# Mutating a minibinder against phosphopyruvate hydratase

The starting design is a 64-residue minibinder that lays two strands and a helix against a eukaryotic phosphopyruvate hydratase, the glycolytic enzyme also called enolase.

Target sequence: MRLPVPCFNVINGGKHAGNVLPFQEFMIAPVKATSFTEALRMGAEVYAALKTIIKTKYGQDAVNVGDEGGFAPPIKHIDEPLPILMQAIEKAGHKDRFAICMDCAASEAYDADKKMYNMTFKNPEPTYVTGAQLQETYVKWASEYPIVSIEDPFNEDNFDEFTALTKALDGKAQIVGDDLTVTNVERVRVAIDQKCCNSLLLKINQIGSIT

Starting design: MSKKKYKIRMEIGIFIDDNGDEHAMIKISIFEDSDDGFTIEELVDQLEEYYKEAIKILEEIQRQ

Predicted starting complex, target first:
């Protein structure tokens, strides 16, 4: 039996993290590993390098592990995580051997009255952007970083924004709808008919919590 | 290389792509611990067993 390449959850934000980062998870995947043992070793090596970089940049307290197992450094701006991950990958000696996955969980940032996303929704001072502005950010990131997957990039009811991003990326990254479909047959049909996603998450099982 | 030890959490997801093909993925959350975790070799053994069981369960669900 051959195991799939693992994604490592390494930087956390969103509702459950103690920082202001609006996106829930940034993940790294050792796509060039030749075995699962090597994949785990590569992931652990980058994780260790990332810990050092975060400690140097944000201080000793910043390397405390979040609820989901990733680091939750006091990042202020959405542009900070990706360069830090690239630095960690290179520091660990794995340049060009990793891909990046994101879970944005963007519904948490969405303001339905304004029809905009508050990119600082955990602060009293809001920073609103439109879905079109978010799309520009995702497209720019997909061109600059080895991003292969973006989960829930928009509010779960905003099917048109999913469709526009899926079209704009044209297969350069998977657009995954988890919150969008909420395991609901009718919403899955809408997503397929509108081409909101080029990948649908049907099931997740939590297996093997090891502490 | 010393026998560094880790604590991890594993989640398994199933995705369907544009062609209707199913793909499994493994998400790992790493918690570094020095004493009460597991070595890489121990984790591989545990994850292989967990993955086998997860696939059996998912295949059961898909047959319904």
């Amino acid at each position: 039996m051959r195991l799939p390449v693992p994604c490592f959850n390494v930087i956390n934000g969103g509702k459950h993290a103690g920082n202001v980062l609006p996106f829930q998870e940034f993940m790294i995947a050792p796509v060039k590993a030749t075995s699962f043992t090597e994949a785990l070793r590569m992931g652990a090596e980058v994780y260790a390098a990332l810990k050092t970089i975060i400690k140097t940049k944000y201080g000793q307290d910043a390397v405390n592990v979040g609820d989901e197992g990733g680091f939750a450094p006091p990042i202020k701006h959405i542009d900070e995580p990706l360069p830090i991950l690239m630095q960690a990958i290179e520091k660990a000696g794995h340049k060009d051997r990793f891909a990046i996955c994101m879970d944005c969980a963007a519904s948490e940032a969405y303001d339905a009255d304004k029809k905009m996303y508050n990119m600082t929704f955990k602060n009293p001072e809001p920073t609103y952007v439109t879905g079109a502005q978010l799309q520009e950010t995702y497209v720019k990131w997909a061109s600059e970083y080895p991003i292969v997957s973006i989960e829930d990039p928009f509010n779960e009811d905003n099917f048109d924004e999913f469709t526009a991003l899926t079209k704009a990326l044209d297969g350069k990254a998977q657009i995954v709808g988890d919150d969008l479909t909420v395991t609901n047959v009718e919403r899955v049909r809408v997503a397929i008919d509108q081409k909101c996603c080029n990948s649908l998450l049907l099931k997740i099982n939590q297996i093997g919590s090891i502490t | 290389m010393s026998k560094k030890k880790y604590k991890i959490r594993m989640e398994i997801g199933i995705f369907i792509d544009d062609n209707g093909d199913e793909h499994a993925m493994i998400k790992i959350s790493i918690f570094e611990d020095s004493d009460d975790g597991f070595t890489i070799e121990e984790l591989v053994d545990q994850l292989e067993e967990y993955y086998k069981e997860a696939i059996k369960i998912l295949e059961e669900i898909q047959r319904q």

The binder's first strand forms backbone hydrogen bonds along the target's L200 to I210 stretch, and its second pairs with target C7 and N9. Its helix rests against target F36, T37, L40 and R41.

Structures and outcomes here are all computed, with no experiment behind them. Each mutant is made from and compared with the baseline, the best design so far.

## D18E

What does lengthening an acidic loop residue by one carbon do?

Result: Predicted affinity decreases with D18E. Binder D18 lies against target N198 and shares a backbone hydrogen bond with it. The glutamate cannot be placed reliably, so the structural cause is unclear.

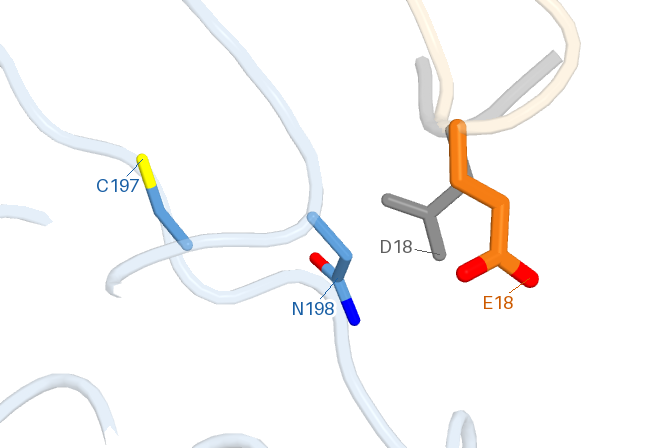
D18E beside target C197 and N198, with the old side chain gray, the new one orange and the target's residues blue. Only one of the repeated predictions is pictured each time, with dashes for its possible hydrogen bonds; the text follows the consensus of the predictions, so the two can differ.

## E48F+Q62R

How does the helix respond to a new aromatic ring and a positive charge?

Result: E48F+Q62R comes out behind in the prediction. Binder E48 only grazes target L3, and Q62 has no lasting contact; their replacements reach target F36 and M1, respectively. Contacts shift elsewhere, and binder I26 leaves target P6, so the new packing may come at the expense of the existing fit.

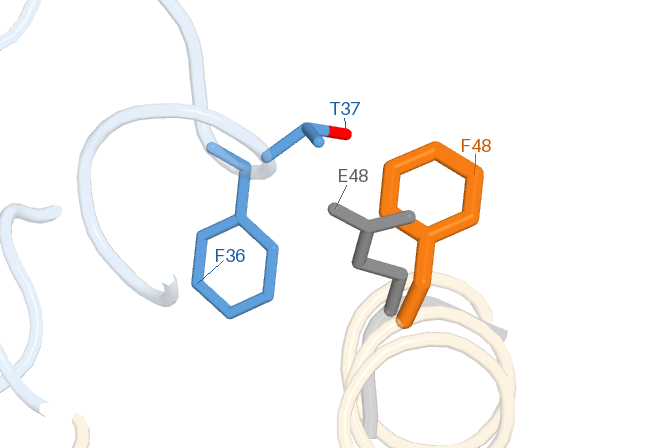
E48F near target F36 and T37, with the old binder overlaid on the new pose.

## F15Y+D18E

What if the loop glutamate comes with an added hydroxyl on the first strand?

Result: F15Y+D18E is a predicted loss. The tyrosine keeps phenylalanine's packing against target V176 and L201, but the glutamate loses the backbone bond to target N198. Since D18E also loses alone, it is the likelier cause.

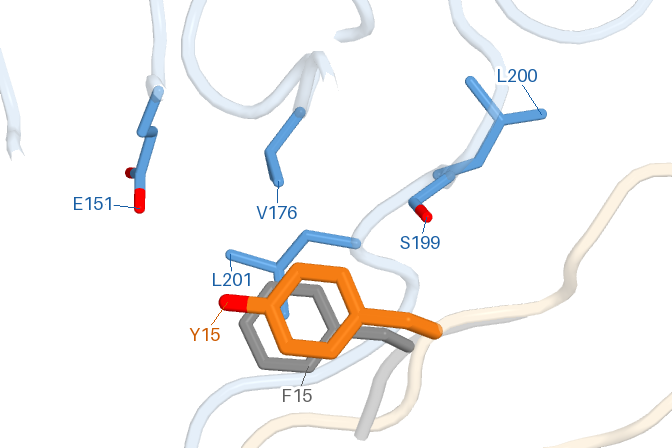
F15Y among target E151, V176, S199, L200 and L201.

## I8E+I16V

What happens when one first-strand isoleucine becomes acidic and another shrinks?

Result: Predicted affinity decreases sharply with I8E+I16V. In the baseline, binder I8 packs against target I210 and binder I16 against target L202, and both make backbone bonds. Neither replacement has a dependable position. Charge at a hydrophobic contact could be costly, but the two effects cannot be separated.

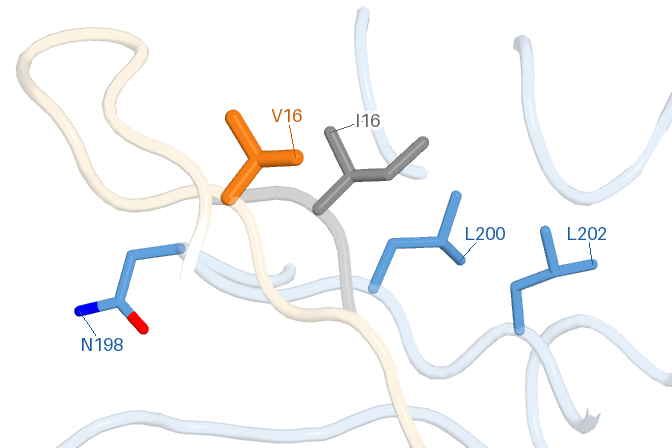
I16V beside target N198, L200 and L202.

## D18K+S29D

How does reversing the loop's charge combine with an acid on the second strand?

Result: D18K+S29D is predicted to destabilize the complex. Binder D18 and S29 hydrogen-bond to the backbones of target N198 and E68, respectively. Both new residues have uncertain positions, leaving the loss unexplained.

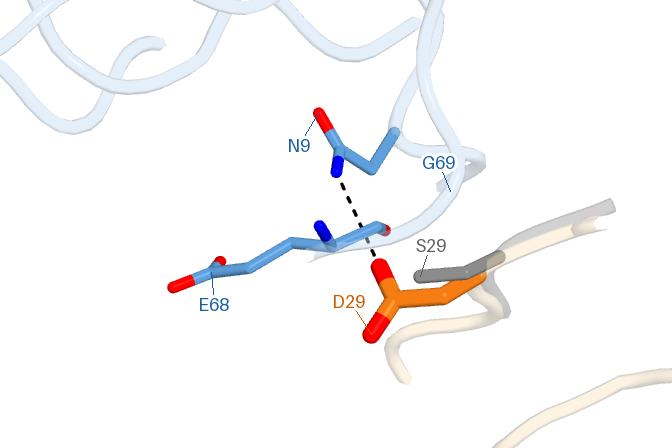
S29D near target N9, E68 and G69.

## Q46H

Does a histidine ring in place of a helix glutamine matter?

Result: Q46H leaves predicted affinity about the same, and the baseline stays. A glancing contact with target I210 becomes fuller packing, while binder K7 leaves target T211 and binder D18 loses its backbone bond. These changes may offset each other.

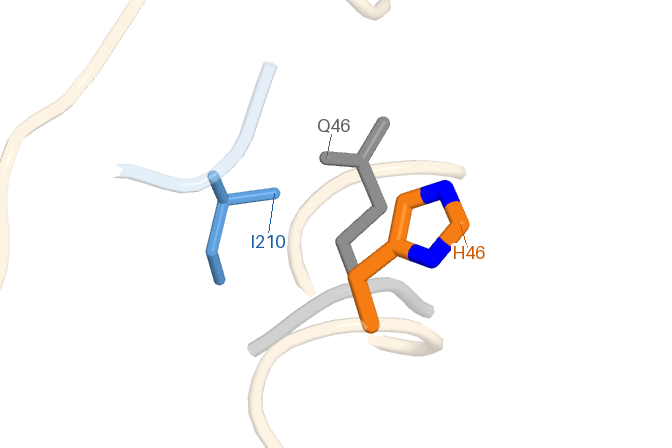
Q46H beside target I210.

## I14A

What does trimming a first-strand side chain to a methyl group do?

Result: I14A falls behind in the prediction. Binder I14 pairs with the backbone of target L202, while the alanine's placement is uncertain. Alanine could make the same bond, but branched isoleucine generally favors strands more, which may explain the difference.

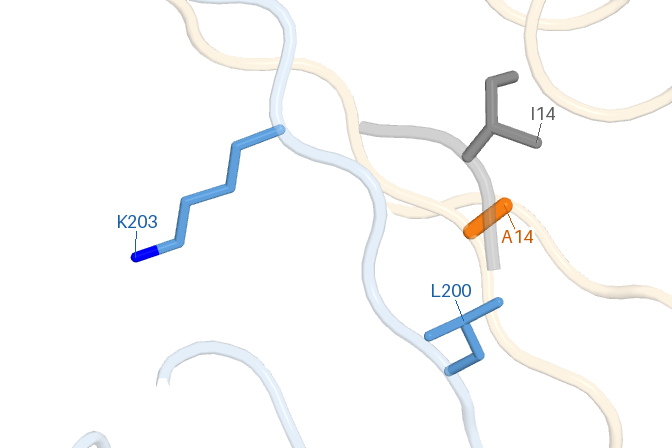
I14A near target L200 and K203.

## F15Y+Y50K

What if the first strand gains a tyrosine while the helix trades one for lysine?

Result: F15Y+Y50K brings a predicted gain and becomes the baseline. Binder Y15 keeps target L201, exchanges packing with V176 for Q174, and hydrogen-bonds to that glutamine. Binder K50 gives up tyrosine's contacts with target I207 and I210. The new bond plausibly helps, though it is absent in F15Y+D18E and neither mutation is tested alone.

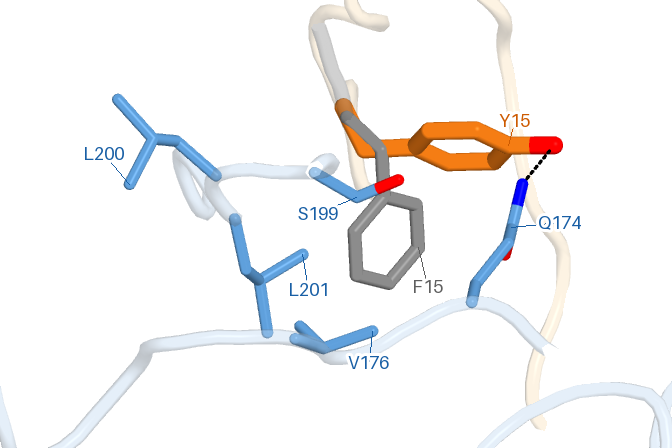
F15Y among target Q174, V176, S199, L200 and L201.

## E11K+I28K

How does the design fare with a new lysine on each strand?

Result: E11K+I28K comes out far behind in the prediction. Binder K28 forms salt bridges with target D103 and E151, but loses isoleucine's packing against target P6 and F8 and its backbone bond to N9. Binder position 11, previously just brushing target N205, now puts a positive charge near target K203. Repulsion and lost packing may outweigh the bridges.

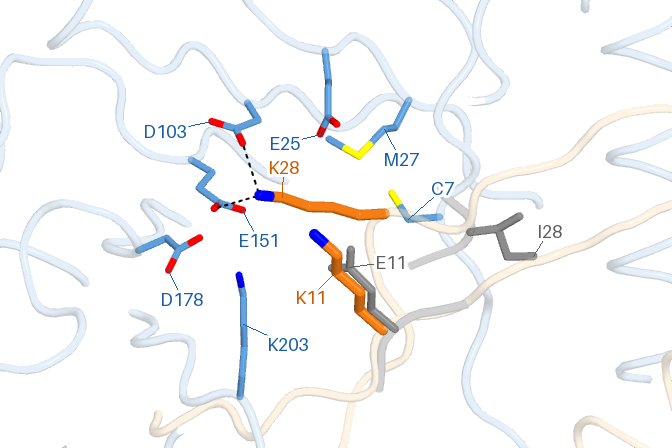
I28K and E11K near target C7, D103, E151 and K203, with the old binder overlaid on the new pose.

## F31I+L47I

What comes of putting isoleucine in both the second strand and the helix?

Result: F31I+L47I is roughly level in the prediction and is not kept. The pose shifts: binder position 31 exchanges target F8, A44 and Y47 for G69, and position 47 moves from target F36 to L40. New strand contacts with target C7 and N9 may compensate for the lost aromatic packing.

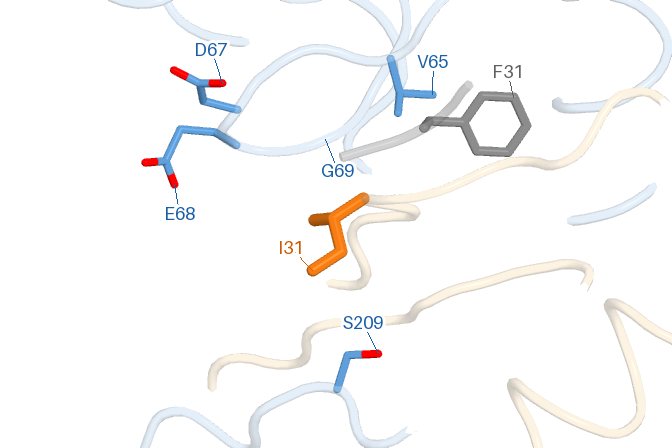
F31I near target V65, D67, E68 and G69, with the old binder overlaid on the new pose.

## E11I+V44K

What if the first strand loses a charge and the helix gains one?

Result: E11I+V44K causes a large predicted loss. Binder I11 loses glutamate's faint contact with target N205. Binder K44 meets target F36 and T37 as valine does, but the salt bridge from binder E41 to target R41 disappears. Lysine may be unwelcome on this partly hydrophobic patch near an arginine, although its effect is not isolated.

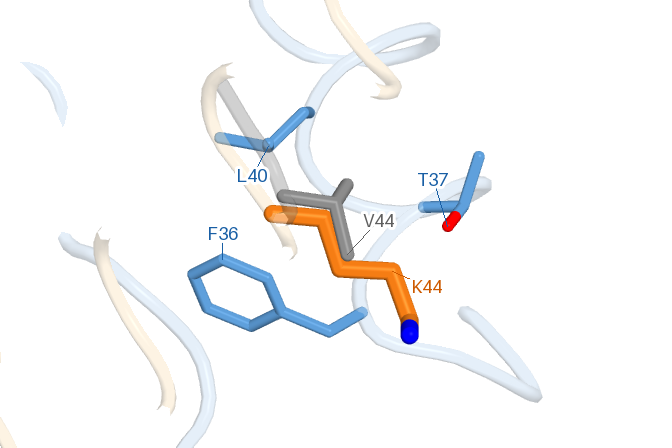
V44K beside target F36, T37 and L40.

## I40W

How does a bulky aromatic fare near the start of the helix?

Result: I40W is predicted to destabilize the complex. Isoleucine fits against target T37, L40 and R41, whereas tryptophan settles against A44, and binder F31 loses target F8 and A44. Despite new first-strand contacts, the larger ring seems to disrupt local packing.

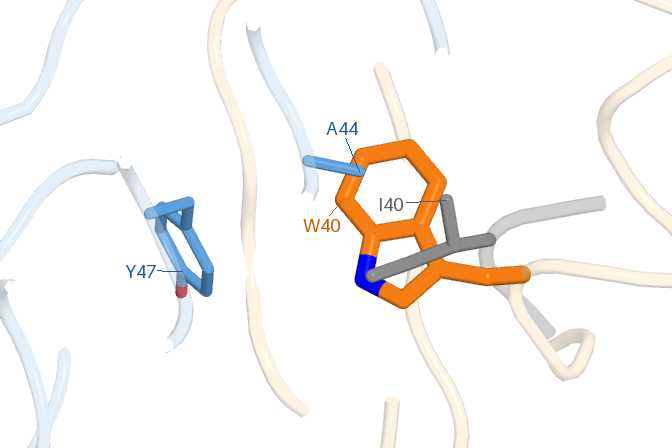
I40W near target A44 and Y47, with the old binder overlaid on the new pose.

## I57V

What does removing one carbon late in the helix do?

Result: Predicted affinity increases, and I57V joins the baseline. Isoleucine only skims target I207, and valine has no consistent target contact. The contacts do not explain this gain.

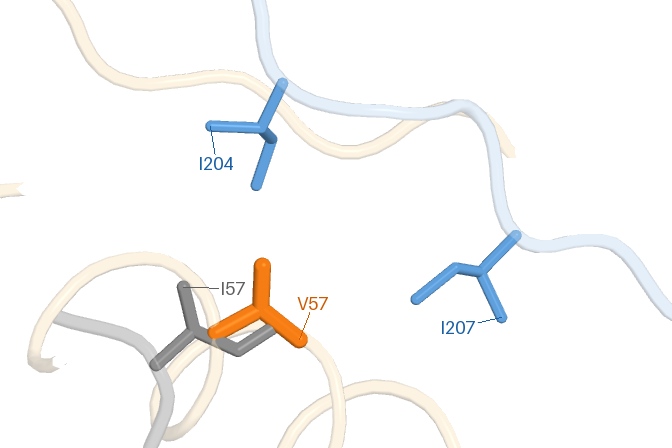
I57V near target I204 and I207.

## E48D+I61V

What happens when two other helix side chains are shortened?

Result: E48D+I61V comes out behind in the prediction. Binder E48 packs against target L3, which aspartate scarcely reaches, and V61 loses isoleucine's light touch on target I204. Reduced reach at either position could be responsible.

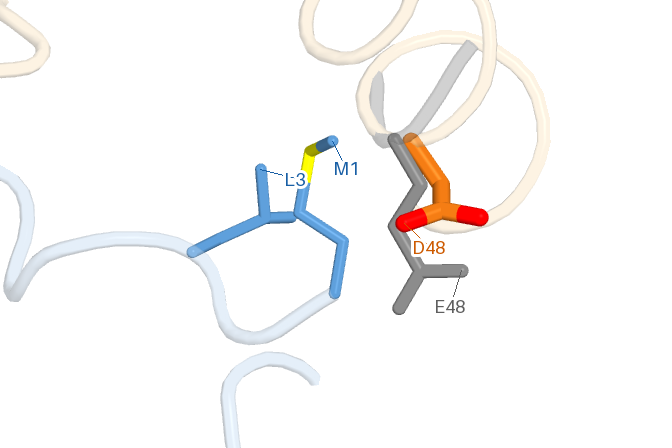
E48D near target M1 and L3.

## G13F+Y51F

What if phenylalanine replaces both a first-strand glycine and a helix tyrosine?

Result: G13F+Y51F is predicted to stabilize the complex and is carried forward. Where glycine hardly meets target L202, binder F13 packs against target L201 and I204. Binder position 51 moves from target L3 and P4 to the hydrophobic P6, F36 and L40.

The pose shifts too, adding backbone bonds to target K203 and N205 while binder Y15 loses target Q174. Both rings appear suited to their nonpolar surroundings, but neither can take sole credit.

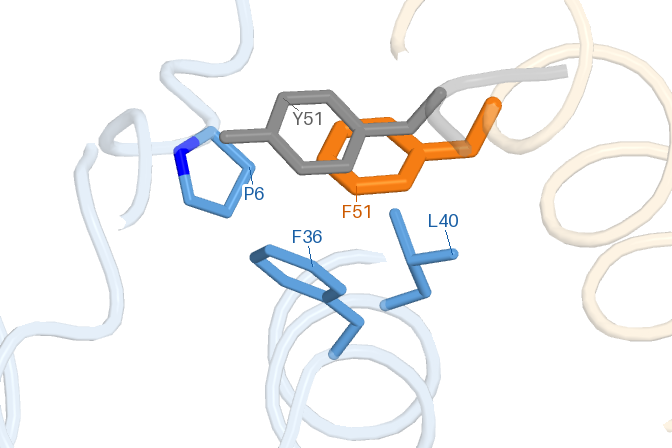
Y51F among target P6, F36 and L40, with the old binder overlaid on the new pose.

## T39D

What does an aspartate do in the loop just before the helix?

Result: T39D gives a predicted gain and is kept. Neither residue holds a target contact. Binder K7 regains target T211, while binder D35 loses salt bridges to target K51 and K55, so the contacts offer no clear explanation. Aspartate may favor the start of the helix, though threonine also caps helices well.

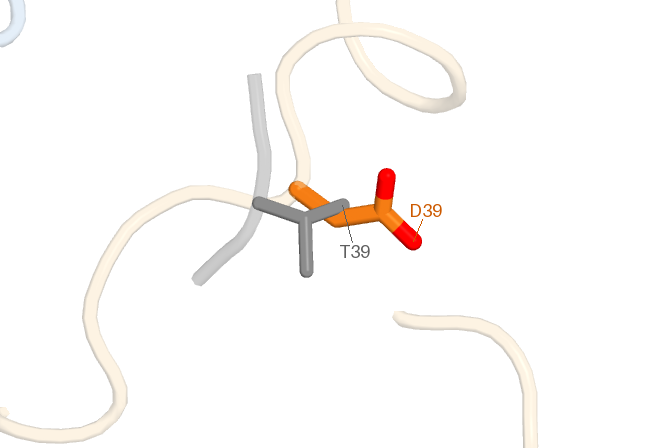
T39D, with no target residue close enough to be drawn.

## The final design: G13F+F15Y+T39D+Y50K+Y51F+I57V

This last baseline is the best design overall. It comes out far ahead of the start in the prediction, with a confidently modelled interface.

Final sequence: MSKKKYKIRMEIFIYIDDNGDEHAMIKISIFEDSDDGFDIEELVDQLEEKFKEAIKVLEEIQRQ

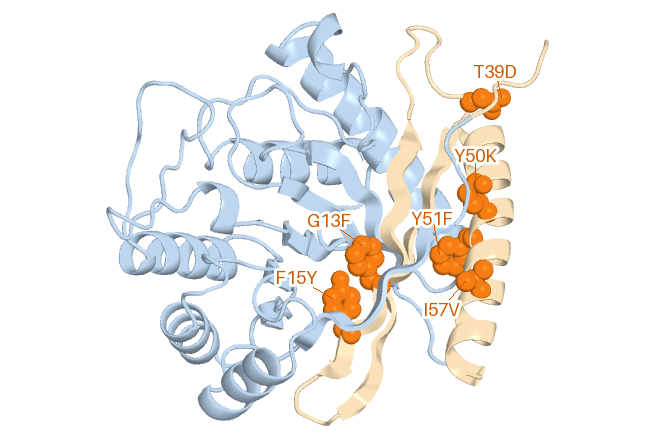
The whole final complex, with the target pale blue, the binder pale orange and side chains that differ from the start as orange spheres.

## What does this target want from a binder?

The predictions favor two strands paired with the target's backbone: binder M10, I12, I14 and I16 along target L200 to I207, and binder A24, I26 and I28 along target V5 to N9. Isoleucine is preferred to alanine at binder position 14, and aspartate to glutamate at 18.

Hydrophobic side chains fill out this framework. The best modelled design has aromatics at binder position 13 against target L201 and I204, at 15 against target V176, L200 and L201, and at 51 against target P6, F36 and L40. It keeps binder I40 and V44 compact and nonpolar, with binder E41 bridging to target R41. Aspartate at binder position 39 and valine at 57 are also favored, for unclear reasons.

The predictions argue against tryptophan at binder position 40. They also suggest avoiding charge at binder positions 8, 28 and 44: each of the largest predicted losses replaces one of these hydrophobic residues with a charged one, though always alongside another mutation.